# Editing a nanobody against a FeoA-like domain

The starting design was a nanobody (VHH) for which modelling found no reliable placement on its target, a ferrous iron transporter FeoA-like domain-containing protein from Chloroflexota. All structures and effects on binding described here were computed from predicted models, not measured.

Target sequence: MTLLNAPQDTWLKVIALEGGRNLRARLTQYGLFEGDSVRVVRAAPLRGPLIIEVNGREIALGRRVADKIVVEAKDATGADRPTQ

Starting nanobody: DVQLVESGGGLVHPGGSLRLSCAASGRTSSINRMGWFRQAPGKDREFVAAIKWSDGSTYYADSVQGRFTISRDNDKNSVYLQMNSLKPEDTAVYYCAALVKVSASSSEIYDLYWGRGTQVTVSS

Residues are numbered sequentially along each chain, without an antibody numbering scheme. Every edit was made in the nanobody, and each variant was built on and compared with the reference, the best design up to that point.

## Y59N/L112E

Y59 in CDR2 and L112 in CDR3, neither with assignable contacts, became polar and acidic, respectively. Predicted affinity decreased, and the edits were dropped. The variant also lacked a dependable pose, so contacts could not explain the decline.

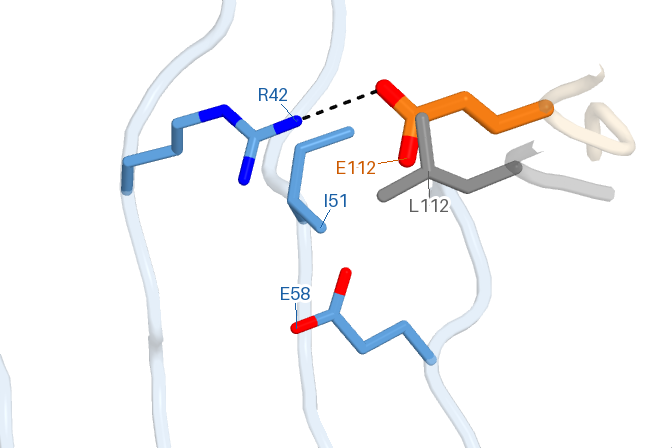
L112E near target R42, I51 and E58, with the old side chain gray, the new one orange and target residues blue. Only one of the repeated predictions is pictured each time, with dashes for its possible hydrogen bonds; the description keeps to bonds found in a majority of the models.

## R33E/Y110E

Glutamate replaced R33 in CDR1 and Y110 in CDR3, whose partners were likewise unknown. The pair was expected to hurt binding and was discarded. Placement remained uncertain, and neither edit could be singled out.

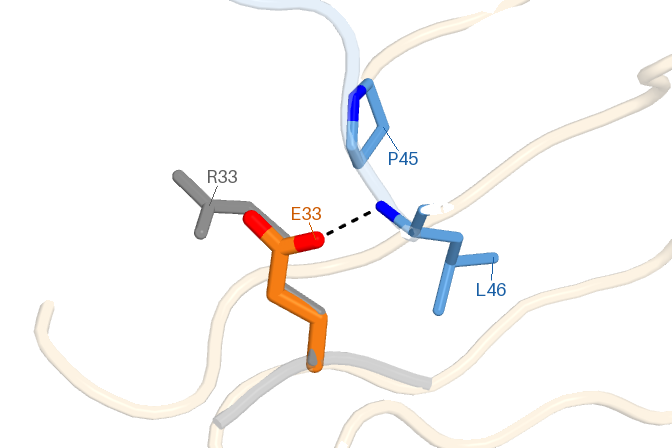
R33E near target P45 and L46, with the old binder laid onto the new pose.

## R33L/L112V

Still without known contacts, R33 became leucine and L112 the smaller valine. Predicted affinity increased, making this the reference.

The nanobody now had a defined pose. V112 lay against target strand residues I51, E58, I59 and A60, while L33 found no consistent partner. A compact, β-branched valine may suit that strand surface, although removing a positive charge near an arginine-rich target could also have contributed.

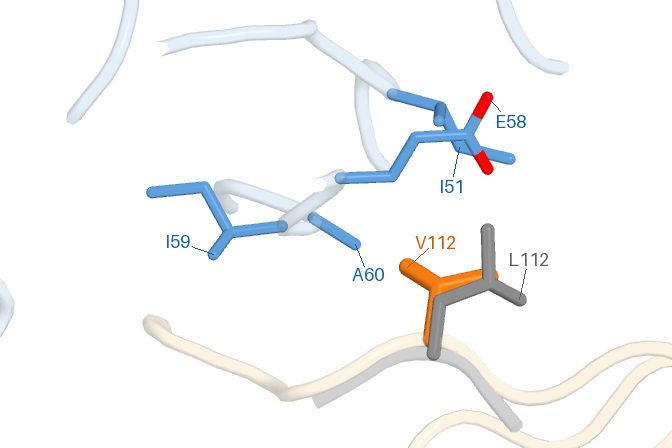
L112V with target I51, E58, I59 and A60.

## V102F/E108Q

In CDR3, V102 rested on target Y30. E108 lay against target G62 and V65, sharing a backbone hydrogen bond with G62 and a salt bridge with R64. Enlarging the former and neutralizing the latter left predicted affinity about level, and the reference stood.

F102 reached target Q29 as well as Y30, and Q108 lost only the salt bridge. Either both effects were small or they offset each other.

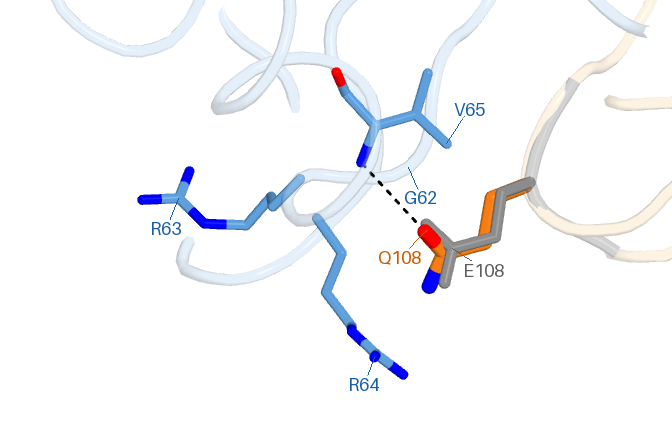
E108Q with target G62, R63, R64 and V65.

## L33E/D111M

L33, which had no steady partner, became glutamate, and CDR3 residue D111, which grazed target R57 and I59, became methionine. Together they were expected to help, and both were carried forward.

E33 formed a salt bridge with target R42. M111 lightly touched target R57, E58 and I59, while the nanobody's F47 lost contact with target P45. The charge pair offered a plausible explanation, as did removing an acid near target E58. The earlier R33E had come with Y110E and a different background, so the two results need not conflict.

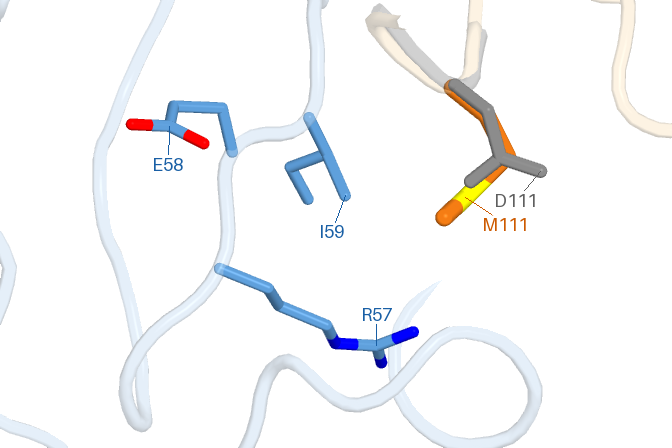
D111M with target R57, E58 and I59.

## E33Y/K52L

Tyrosine replaced E33, the partner of target R42, and leucine replaced K52 in CDR2, which brushed target R47. Predicted affinity fell, so neither was retained.

Y33 settled against target G48 and P49, the nanobody's F47 regained target P45, and L52 made no lasting contact. The added packing perhaps failed to compensate for the salt bridge, though K52L may have shared the cost.

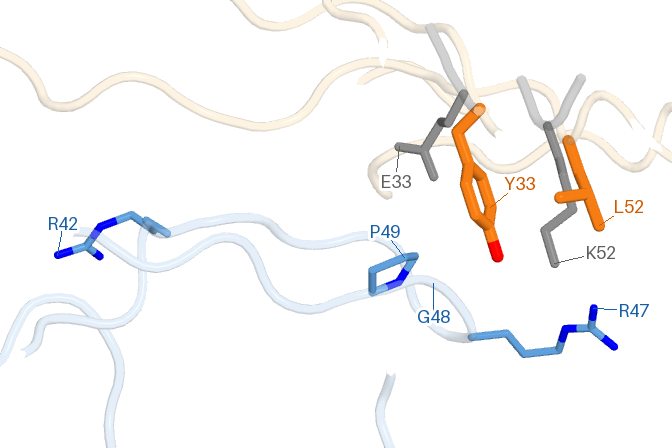
E33Y and K52L with target R42, R47, G48 and P49.

## K52R

K52, in marginal contact with target R47, was exchanged for arginine alone. Predicted affinity was essentially unchanged, and lysine stayed. R52 placed its positive charge near target R47 and gained no favorable interaction in this setting.

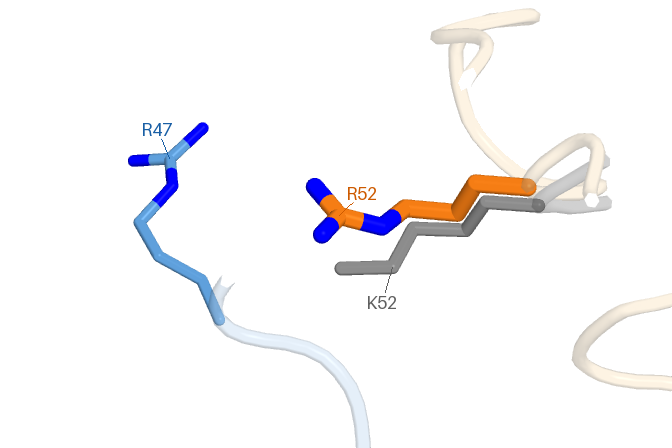
K52R beside target R47.

## S103D/I109T

In CDR3, S103 skimmed target Y30, whereas I109 nestled among target helix residues R26, L27 and Y30 and strand residue L61. With aspartate and threonine in their places, predicted affinity decreased sharply, and the variant was set aside.

No reliable pose remained. A smaller, polar threonine probably suited this largely hydrophobic site poorly, but the effect of D103 could not be separated.

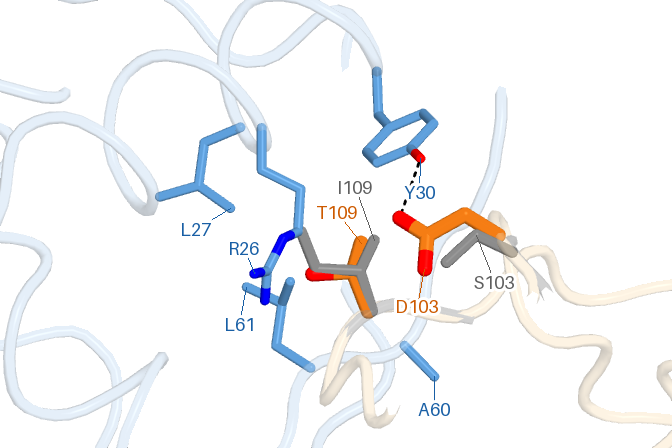
I109T and S103D with target R26, L27, Y30, A60 and L61.

## S103V/Y110N

S103, at the edge of target Y30, became valine. Y110, which covered target P49 and A60 and hydrogen-bonded to A60 backbone to backbone, became asparagine. The combination was expected to hurt greatly and was rejected.

The model again could not place the nanobody confidently. Loss of the aromatic ring was a likely cause, although both this variant and the previous one had altered S103, which might itself matter.

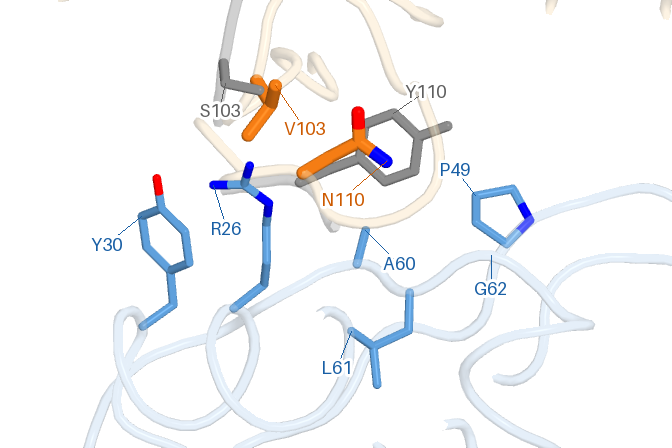
Y110N and S103V with target R26, Y30, P49, A60, L61 and G62.

## K52R/Y59P/S107P

Arginine again replaced K52, now alongside prolines at Y59, which leaned on target R47, and at CDR3 residue S107, which had no regular contact. Predicted affinity rose, and all three edits entered the reference.

R52 hydrogen-bonded to the backbone of target P45 and L46 and lay against L46 and G48. P59 met target P45 and L46, while P107 just reached target V65. Because K52R alone had been neutral, the prolines may have enabled a closer fit to this target loop, or helped by stiffening the nanobody.

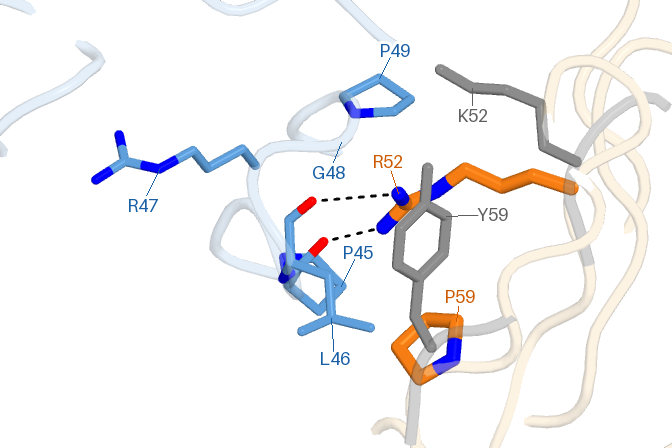
K52R and Y59P with target P45, L46, R47, G48 and P49.

## R52K/Y110F

R52, bonded to the backbone of target P45 and L46, reverted to lysine, and Y110, over target P49 and A60, lost its hydroxyl. This lowered predicted affinity, and the reference was kept.

F110 preserved the tyrosine's contacts. K52, however, only grazed target R47 and G48, and the nanobody's P59 lost target P45. The decline probably arose here, since lysine cannot reproduce arginine's broad array of hydrogen-bond donors.

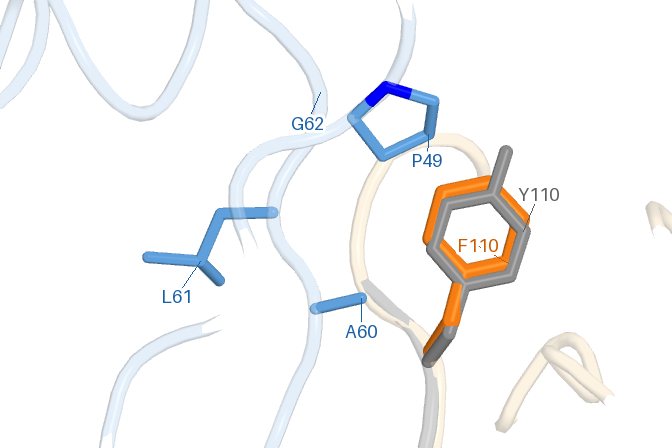
Y110F with target P49, A60, L61 and G62.

## R52N

The same loop-binding arginine was changed to asparagine, with no accompanying edit. The substitution was expected to hurt and was not adopted.

N52 had no persistent contact, and the nanobody's P59 parted from both target P45 and L46. This isolated the value of R52 in the proline-containing background, where its reach apparently supported neighboring packing too.

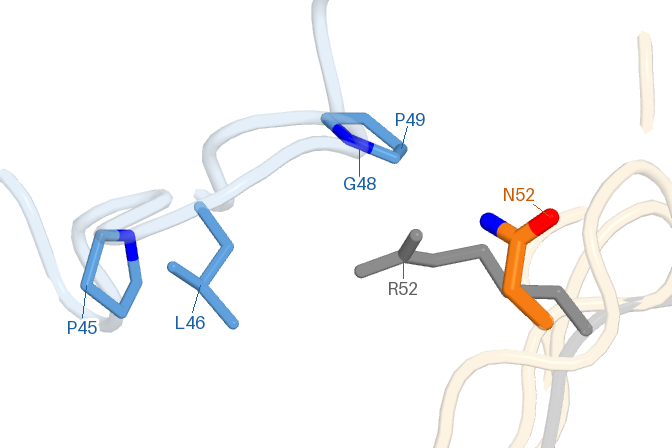
R52N with target P45, L46, G48 and P49.

## I109L/Y110G

I109, seated among target R26, L27, Y30 and L61, became leucine, while glycine removed the Y110 ring from target P49 and A60. A large decrease in predicted affinity ruled the variant out.

L109 retained only target R26 and L27, and G110 only the backbone bond to target A60. The nanobody's M111 picked up target Y30, but its E108 lost a hydrogen bond to the backbone of target R64. Backbone pairing seemed insufficient without well-fitted side chains around it.

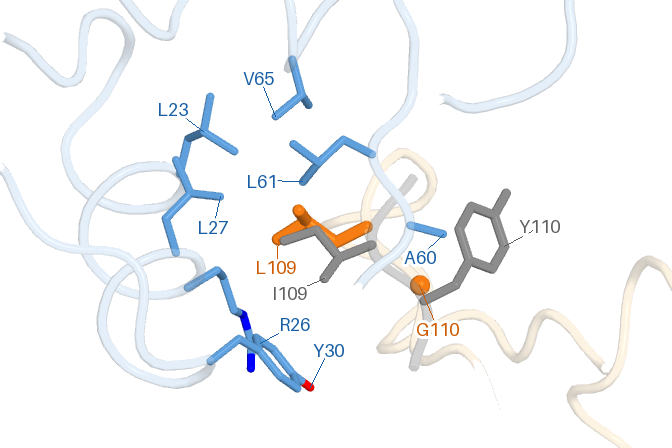
I109L and Y110G with target L23, R26, L27, Y30, A60, L61 and V65.

## V102F/Y110F

Phenylalanine replaced both V102, against target Y30, and Y110, against target P49 and A60. Predicted affinity declined, and the pair was left behind.

Both rings kept the earlier contacts, yet the nanobody's E108 lost its bond to the backbone of target R64. CDR3 may have shifted subtly, but the local contacts gave no clear explanation.

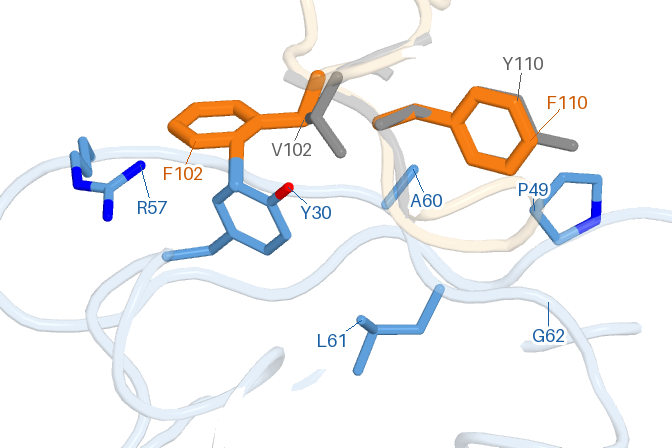
Y110F and V102F with target Y30, P49, R57, A60, L61 and G62.

## S106D/Y110F

CDR3 residue S106, hydrogen-bonded to target R26, became aspartate, while Y110, on target P49 and A60, again became phenylalanine. Predicted affinity held roughly steady, leaving the reference in place.

D106 lay against target R26 and formed a salt bridge, and F110 behaved as before. The tyrosine hydroxyl might be dispensable, or the new charge pair might have masked a cost of removing it.

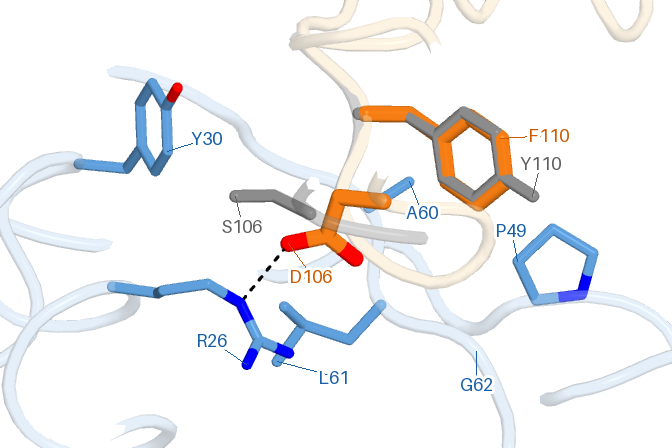
Y110F and S106D with target R26, Y30, P49, A60, L61 and G62.

## N32Y

N32 in CDR1, which had no stable contact, became tyrosine. The edit was expected to help and joined the reference.

Y32 packed against target P49, although the nanobody's R52 lost its packing on target L46. Aromatic rings associate well with proline, which probably accounted for the gain.

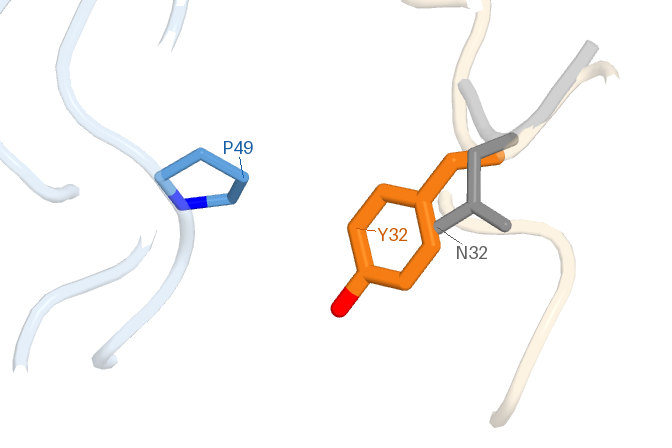
N32Y beside target P49.

## Y32F/L99Y

Y32, on target P49, became phenylalanine, and CDR3 residue L99, against target P49 and A60, grew to tyrosine. Predicted affinity dropped steeply, and neither edit was kept.

F32 still met target P49, and Y99 additionally reached target R42 and I51. However, the nanobody's R52 lost its hydrogen bond to target P45, and P59 its packing there. The bulkier Y99 may have displaced CDR2 from that loop, though a role for the Y32 hydroxyl was not excluded.

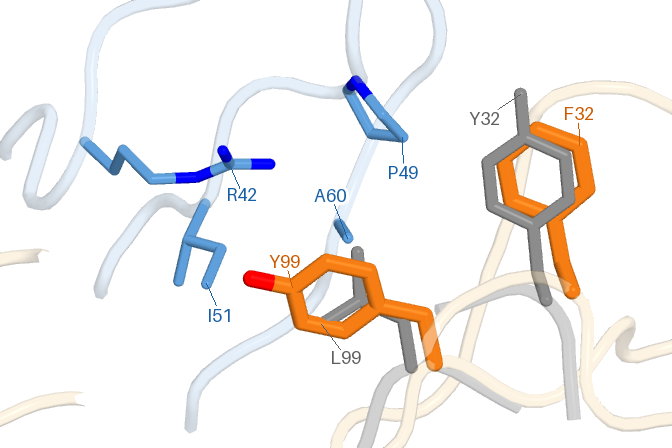
L99Y and Y32F with target R42, P49, I51 and A60.

## The best design and what the target favors

The best design carried N32Y/R33E/K52R/Y59P/S107P/D111M/L112V. Its interface was modelled with confidence, and its predicted affinity was far above that of the start.

Best design: DVQLVESGGGLVHPGGSLRLSCAASGRTSSIYEMGWFRQAPGKDREFVAAIRWSDGSTPYADSVQGRFTISRDNDKNSVYLQMNSLKPEDTAVYYCAALVKVSASSPEIYMVYWGRGTQVTVSS

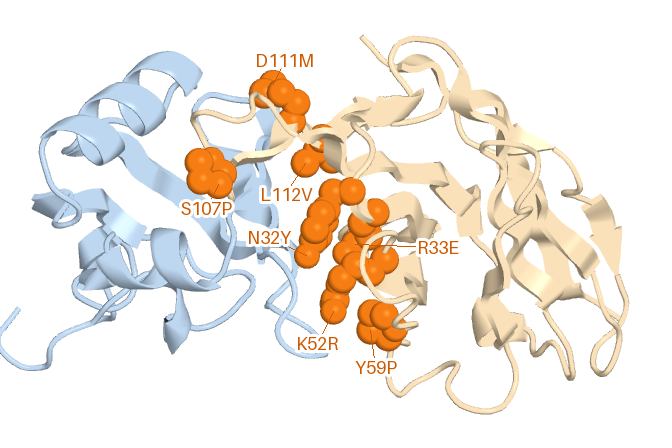
The final complex, with the target pale blue, the nanobody pale orange and side chains that differ from the start as orange spheres.

The predictions favored a CDR3 laid along target residues E58 to G62, with backbone bonds from nanobody positions 108 and 110 and fitted hydrophobic side chains alongside. These were isoleucine at 109 against the target helix and L61, an aromatic ring at 110 over target P49 and A60, and valine at 112 on the strands. Framework residues F37, F47 and W114, never edited, added contacts to target R42, I51 and E58.

Around the target's P45 to P49 loop, the models preferred nanobody Y32 and L99 on P49, and R52 bonding to the loop backbone with P59 beside it. E33 complemented target R42, whereas salt bridges from positions 106 and 108 showed no clear advantage.

The predictions argued against shrinking or reshaping 109, removing the ring at 110, enlarging 99, replacing S103, or giving up R52 once the prolines were present. Apart from R52N, these cautions came from combined edits and remained inferences about the individual positions.